The target was a nucleotidyltransferase domain-containing protein from Thermoprotei.

Target sequence: MSINYYEVELEKVKEAVREVLEKYDYILIAVIFGSVLRRRIVRDVDIGIITSRPLAFRELTEIASQLEEKLSVEIDIVPLEEAPPLLRYKALSEGLIVINRDPKKYHYLLSEAFMELNDFEISLKMASKKPGVQ

Starting minibinder sequence: DLDEEIEEMEAQLRRLRDEIYEIEAIIFVFGGPAAYRRLQELRAEKRALKEEYKEKIREEKEELARQERQ

The two are predicted to dock like this:
Amino acid sequence: MSINYYEVELEKVKEAVREVLEKYDYILIAVIFGSVLRRRIVRDVDIGIITSRPLAFRELTEIASQLEEKLSVEIDIVPLEEAPPLLRYKALSEGLIVINRDPKKYHYLLSEAFMELNDFEISLKMASKKPGVQ
Amino acid sequence: DLDEEIEEMEAQLRRLRDEIYEIEAIIFVFGGPAAYRRLQELRAEKRALKEEYKEKIREEKEELARQERQ
Repeated sequence: MSINYYEVELEKVKEAVREVLEKYDYILIAVIFGSVLRRRIVRDVDIGIITSRPLAFRELTEIASQLEEKLSVEIDIVPLEEAPPLLRYKALSEGLIVINRDPKKYHYLLSEAFMELNDFEISLKMASKKPGVQ
Repeated sequence: DLDEEIEEMEAQLRRLRDEIYEIEAIIFVFGGPAAYRRLQELRAEKRALKEEYKEKIREEKEELARQERQ
């Protein structure tokens, strides 16, 4: 099928995300990240979450559907503890925090992801700048 | 039977999600038009499967409701 694009306003996204997600006690941290932070026209809105227990795929789909109905945009809920370290770091470091019920866990996971990337993926980016590799 | 079909769809959606996440990370670090094109393909595939999955979940709810009315 075709690629859909949506016009969104970040402040309205923030309000909707907080209203829907704060009802779930098990959502400890929620961040908005990805292209919506930089653009008004996007393919979807990425929302990272950290929860007190793992969520079933069905639970994630239900939450996403509630937000999609409210915002009329495709929503991608990302359980950050299951995400690759680079994506987790991007979400926690660049993300707009909407819910934070556990600041200690937020900082722990951000630091853990940074250390994993500093030793591996950041080194890869630095290595790609060698004079003979251009 | 329906449970097995739903579980298979969940596994497929998870694999697509994980592949998409990996490609997004590659684009963030390195860029590249080939990676971007692959990302668009995977997003379209995931979207189609996600819609099919929602339909199956709705069918499951209707079947359970029918059984409870018995």

All structures and binding changes described here were computed by a structure prediction model, and none was measured.

Trial 1 made the swap E10→R in the binder, which was predicted to reduce affinity sharply relative to the starting design. The glutamate, on the first helix, had rested against target F57, but with arginine the complex could not be modelled reliably. Target R58 lay nearby, so an added positive charge may have been repelled. The starting design remained the incumbent.

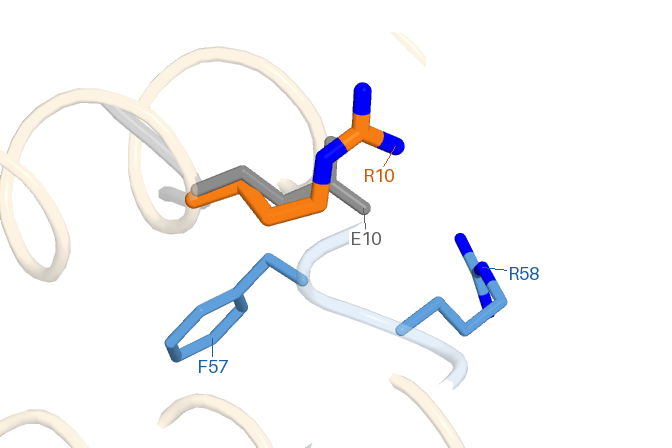
Binder E10→R is shown near target F57 and R58, with the old side chain gray, the new one orange and target residues blue. Dashes in these pictures mark polar contacts in a single prediction; the description keeps to bonds found in a majority of the models.

Trial 2 combined K46→N and K50→Y, and the takeaway was that predicted binding deteriorated. On the second helix, binder K46 had formed a salt bridge with target D76, while binder K50 had paired with target E68 and hydrogen-bonded to the backbone of target I75. The variant's placement was uncertain. Neutral side chains cannot form salt bridges, a plausible cause, although neither swap was tested alone.

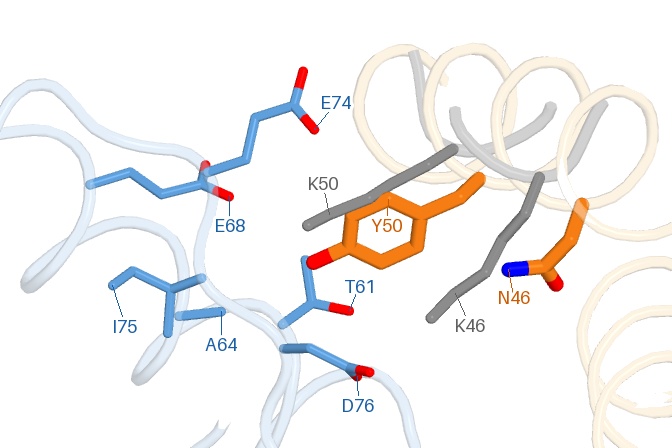
Binder K50→Y and K46→N are shown with target E68, I75, D76 and their neighbours.

For trial 3, with R14→S, K54→R and I57→F, predicted affinity was compromised. Binder K54 had paired with target E68, while binder R14 and I57 had grazed target F57 and R58, respectively. Again no dependable arrangement emerged. Arginine kept the charge at binder position 54 but changed its geometry, and the other swaps altered bulk, so the cause remained unresolved.

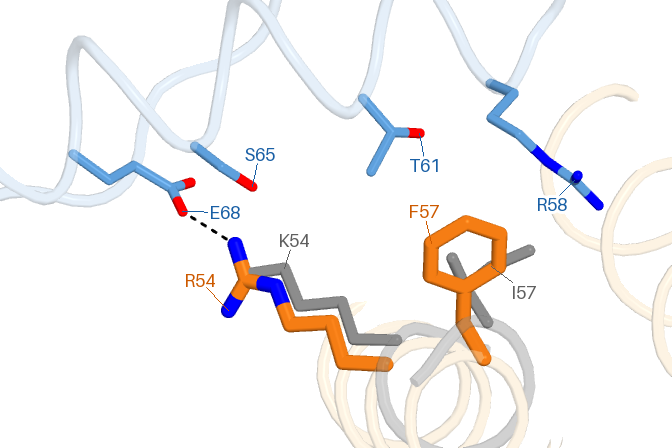
Binder K54→R and I57→F are shown with target R58, T61, S65 and E68.

In trial 4, E24→W made for a better binder in the prediction. The glutamate on the first helix had only brushed target L87, whereas tryptophan lay against target L86, L87 and K90. A broad indole ring can cover leucines and the hydrocarbon stem of a lysine, which probably suited this greasy patch better than a carboxylate did. The variant became the incumbent.

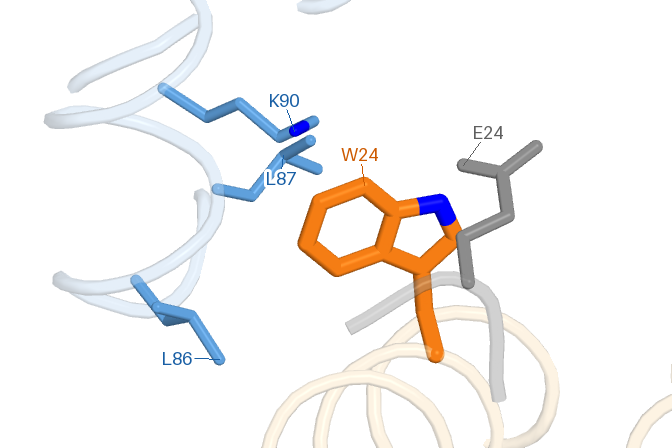
Binder E24→W is shown with target L86, L87 and K90.

Trial 5 introduced Y21→W, which was predicted to enhance affinity over the new incumbent. Tyrosine, about one helical turn from binder W24, had contacted target A83, P84 and L87. Tryptophan kept those partners and reached target E82 as well, while binder Q40 gained a hydrogen bond to target R43. The larger ring apparently covered more of the same patch, and the swap was carried forward.

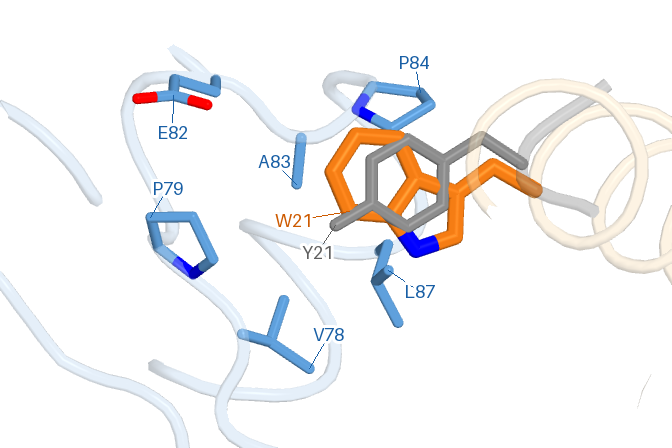
Binder Y21→W is shown with target V78, P79, E82, A83, P84 and L87.

The result of trial 6, Y53→H, was that modelled binding weakened. Tyrosine on the second helix had sat against target T61, but histidine only skimmed target F57 and T61. A new salt bridge between binder E10 and target R58 did not compensate. The smaller, more polar ring may have been a poorer match for this site, and tyrosine stayed.

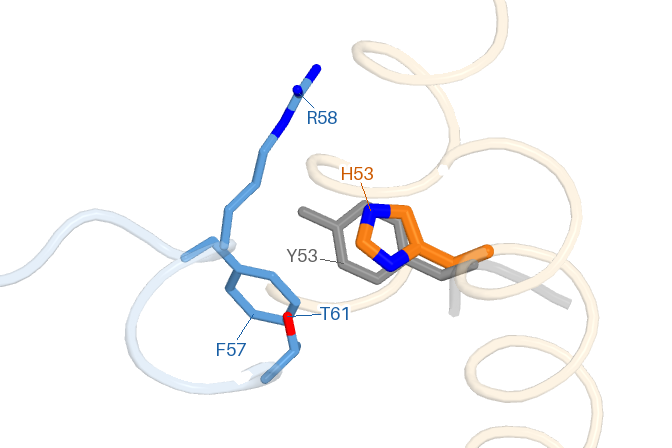
Binder Y53→H is shown with target F57, R58 and T61.

With E10→D in trial 7, predicted affinity was essentially unaltered. The shorter aspartate traded the glutamate's packing against target F57 for glancing contact with target F57 and R58. Elsewhere, binder R43 paired with target D44 and binder Y53 met target F57, while binder V29 lost target F120. Set beside trial 1, this suggested that charge mattered more than reach at position 10. The incumbent kept its glutamate.

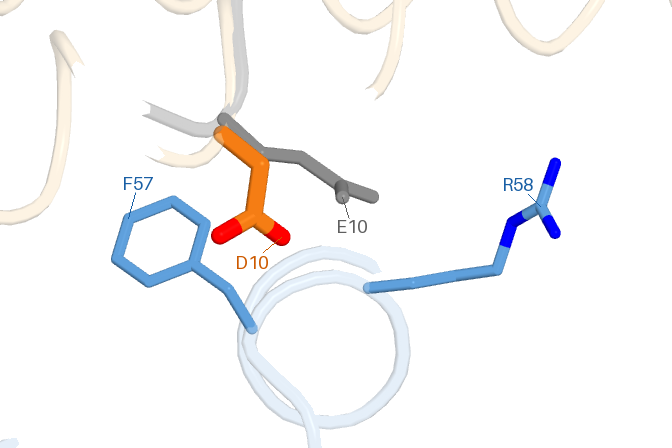
Binder E10→D is shown with target F57 and R58.

In trial 8, E10→K, W24→L and F28→K together made for a much worse predicted binder, whose position on the target was uncertain. Binder E10 had contacted target F57, and binder W24 and F28 had covered the patch around target L86 and K90. The swaps removed aromatic surface and put positive charges near target R58 and K90. Any of these could have contributed, and all were discarded.

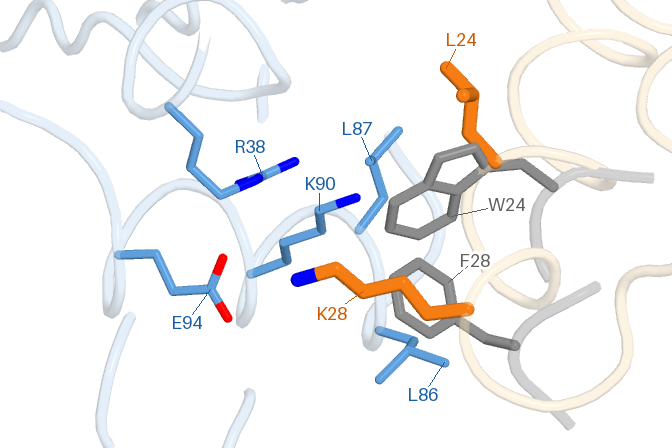
Binder F28→K and W24→L are shown with target L86, L87, K90 and surrounding residues.

The swap Y36→A in trial 9 was predicted to preserve affinity. The tyrosine on the second helix had hydrogen-bonded to target R43, and alanine made no lasting contact. A close approach between the like charges of binder E51 and target E68 also disappeared. Either the hydrogen bond was worth little or the effects offset each other. The incumbent was unchanged.

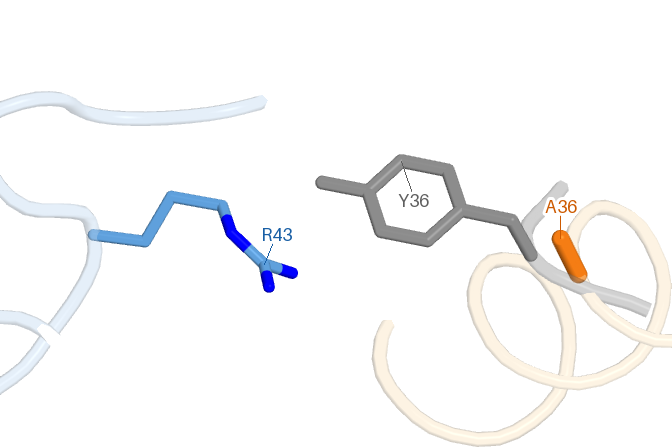
Binder Y36→A is shown with target R43.

When trial 10 paired R14→F with V29→L, computed binding held steady. Phenylalanine leaned on target F57 as arginine had, and leucine extended the valine's contact with target F120 to target L124. Binder Y53 also met target F57, and binder E51 no longer crowded target E68. These seemingly helpful changes left the lack of improvement unexplained, and neither swap was kept.

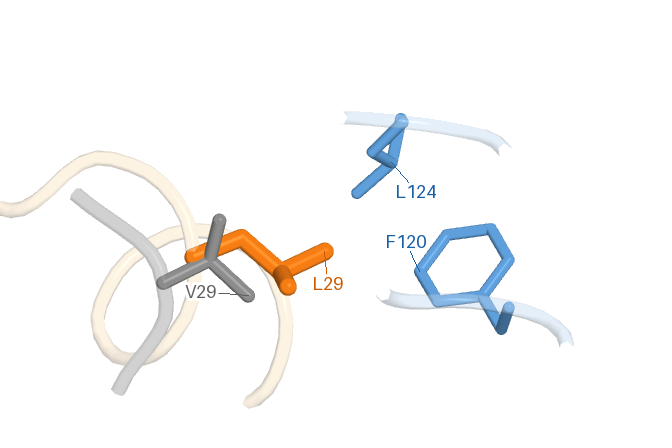
Binder V29→L is shown with target F120 and L124.

For E51→R in trial 11, expected affinity was about the same. The swap removed the second-helix glutamate that had been close to the negative charge of target E68, but arginine found no stable partner, and binder R14 lost contact with target F57. Reversing a charge did not guarantee a salt bridge, and the original repulsion may have been weak. The incumbent stood.

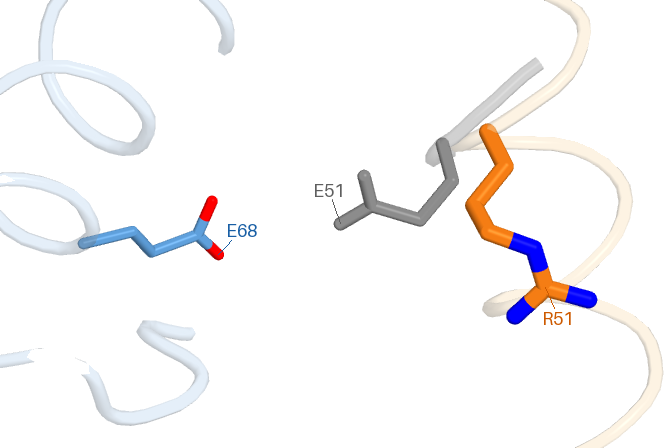
Binder E51→R is shown with target E68.

Trial 12 joined V29→L with I57→L and made for a better binder in the model. At position 29, contact with target F120 gave way to packing against target L86 and a backbone hydrogen bond with target K130. Binder L57 lay against target R58, as isoleucine had. Leucine's longer reach may have helped at position 29, but V29→L had brought no gain alongside R14→F, so neither swap could take sole credit. Both entered the incumbent.

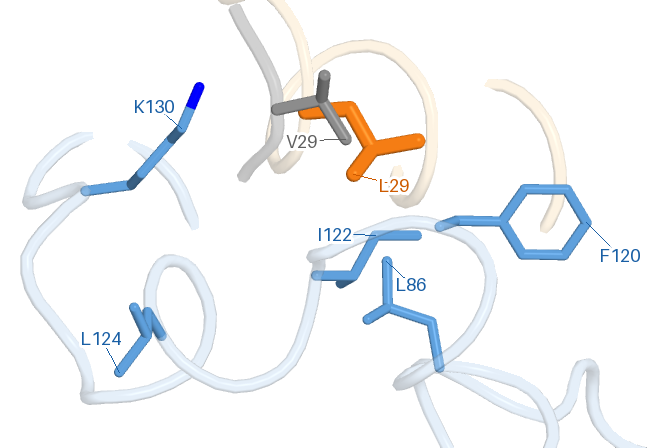
Binder V29→L is shown with target L86, F120, I122, L124 and K130.

Trial 13 brought together L16→I, A25→V and F28→V on the first helix, a set predicted to enhance affinity. Binder position 16 had no persistent target contact before or after. Binder A25 had just reached target L86, whereas V25 settled against target P84. Binder F28 had touched target L86, K90 and V133, of which V28 kept only L86. Redistributing nonpolar bulk may have let the helix sit better, although the individual contributions were unknown. All the swaps were carried forward.

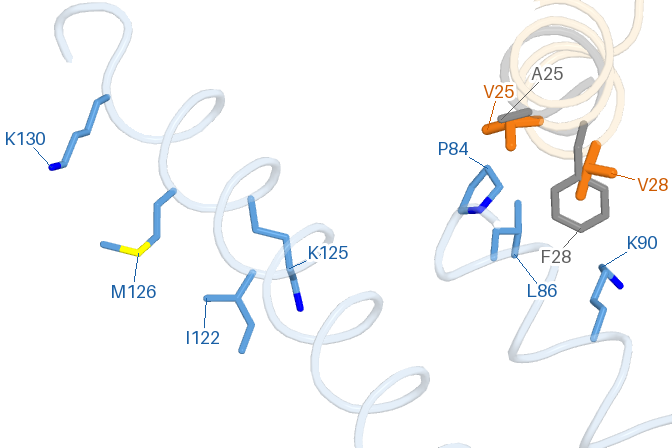
Binder F28→V and A25→V are shown with target P84, L86, K90 and nearby residues.

The takeaway from trial 14, V28→A, was that predicted binding held steady. Valine had rested on target L86, and alanine retained only a light touch. With binder W24 and L29 also beside that leucine in the incumbent, bulk at position 28 appeared dispensable. Valine was retained.

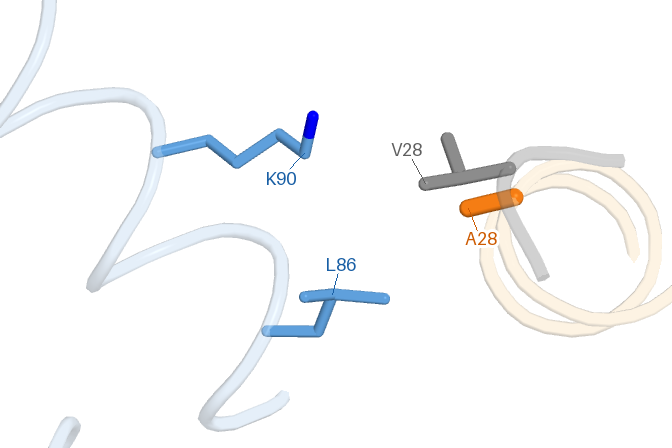
Binder V28→A is shown with target L86 and K90.

With E10→D, Y53→H and Q67→N in trial 15, modelled affinity was compromised. Binder D10 kept contact with target F57, and position 67 stayed clear of the target. Binder Y53 had contacted target F57 and T61 and hydrogen-bonded to the backbone of target R58. Histidine touched the same residues but hydrogen-bonded to target T61 instead. Binder R17 and L57 also gained contacts with target F57 and T61, respectively.

These contacts did not readily explain the decline. The earlier single swaps pointed toward histidine, since Y53→H had lowered predicted binding and E10→D had not, though on an earlier incumbent. The set was dropped.

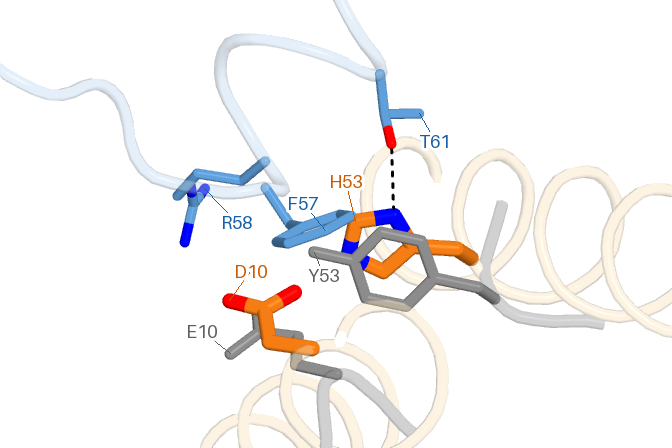
Binder Y53→H and E10→D are shown with target F57, R58 and T61.

In trial 16, E7→R left predicted binding much as it was. Neither side chain at this early position of the first helix engaged the target. The same charge reversal had been costly in the model at binder position 10, which suggested that its effect depended on proximity to the target. The incumbent was kept.

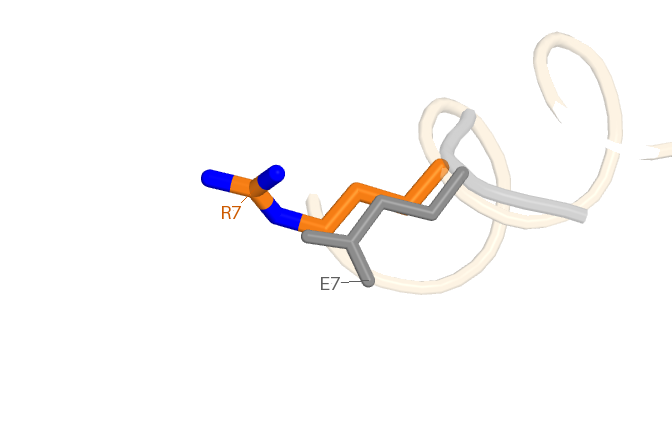
Binder E7→R is shown, with no target residue close enough to be drawn.

Trial 17 made the swap L29→G, which was predicted to reduce affinity greatly. Leucine had nestled against target L86, and glycine lost steady contact with the target altogether. Glycine offers no side chain to bury and also tends to destabilize helices, so lost packing and a looser first helix were both plausible causes. Leucine stayed.

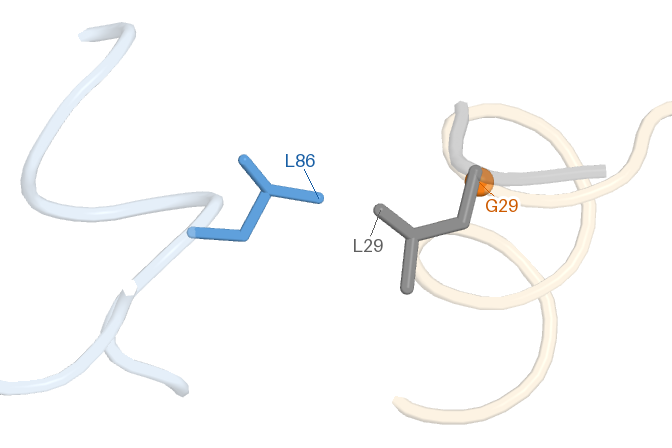
Binder L29→G is shown with target L86.

The result of trial 18, Y53→W, was that predicted binding deteriorated severely. Tryptophan contacted target F57, R58 and T61 but lacked the tyrosine's hydrogen bond to the backbone of target R58. Binder K50 also lost both its salt bridge with target E68 and its hydrogen bond to the backbone of target I75. A new salt bridge from binder E10 to target R58 and contact between binder V25 and target L86 did not make up for this. The bulkier ring may have displaced the second helix, and the swap was rejected.

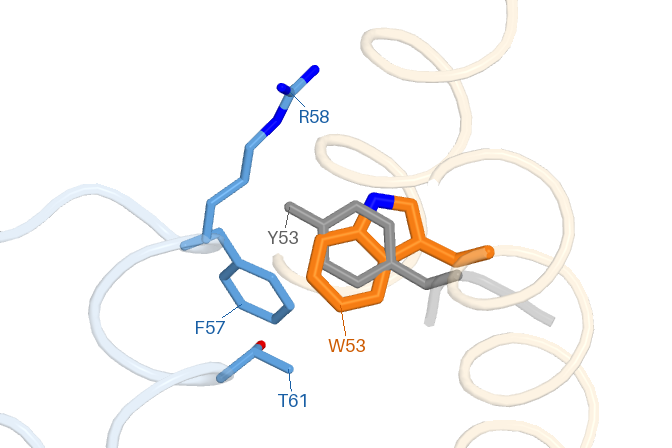
Binder Y53→W is shown with target F57, R58 and T61.

The best design overall was the incumbent from trial 13, which carried L16→I, Y21→W, E24→W, A25→V, F28→V, V29→L and I57→L. Its interface was modelled with confidence, and it was predicted to bind far better than the starting design.

Final minibinder sequence: DLDEEIEEMEAQLRRIRDEIWEIWVIIVLFGGPAAYRRLQELRAEKRALKEEYKEKLREEKEELARQERQ

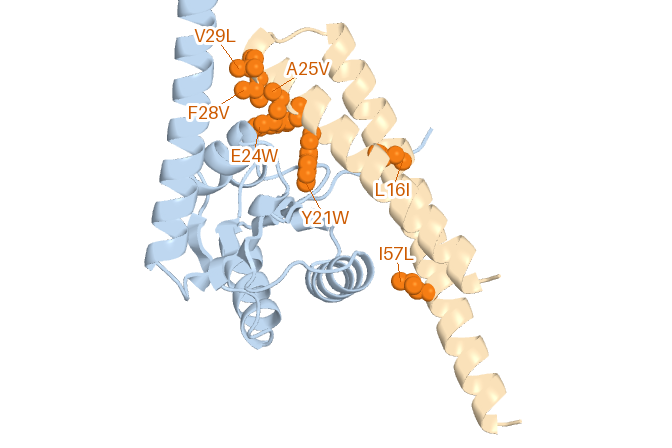
The whole final complex is shown with the target pale blue, the binder pale orange and the side chains that differ from the start as orange spheres.

Against this target, the predictions favored generous nonpolar coverage of target P84, L86, L87 and their neighbours by the binder's first helix. Tryptophans at binder positions 21 and 24 had the clearest support, each having improved predicted binding alone. Leucine at 29 was strongly preferred to glycine. Valine at 25 belonged to a favorable combination, and a small side chain sufficed at 28.

Around target F57, R58 and T61, the predictions favored tyrosine at binder position 53 over both the smaller histidine and the larger tryptophan, together with an acidic residue at 10. Binder L13, R14 and L57 completed the packing there. The predictions also favored keeping binder K46, K50 and K54 opposite target D76 and E68, though these lysines were changed only in combinations. Salt bridges from binder R17, R47 and E60 to target E82, E74 and R58, respectively, appeared in both the starting and final designs but were never tested directly.

The changes to avoid, by these predictions, were a positive charge at binder position 10, glycine at 29, histidine or tryptophan at 53, and joint removal of the charges at 46 and 50. The swaps tried at binder positions 7, 36 and 51 made little predicted difference.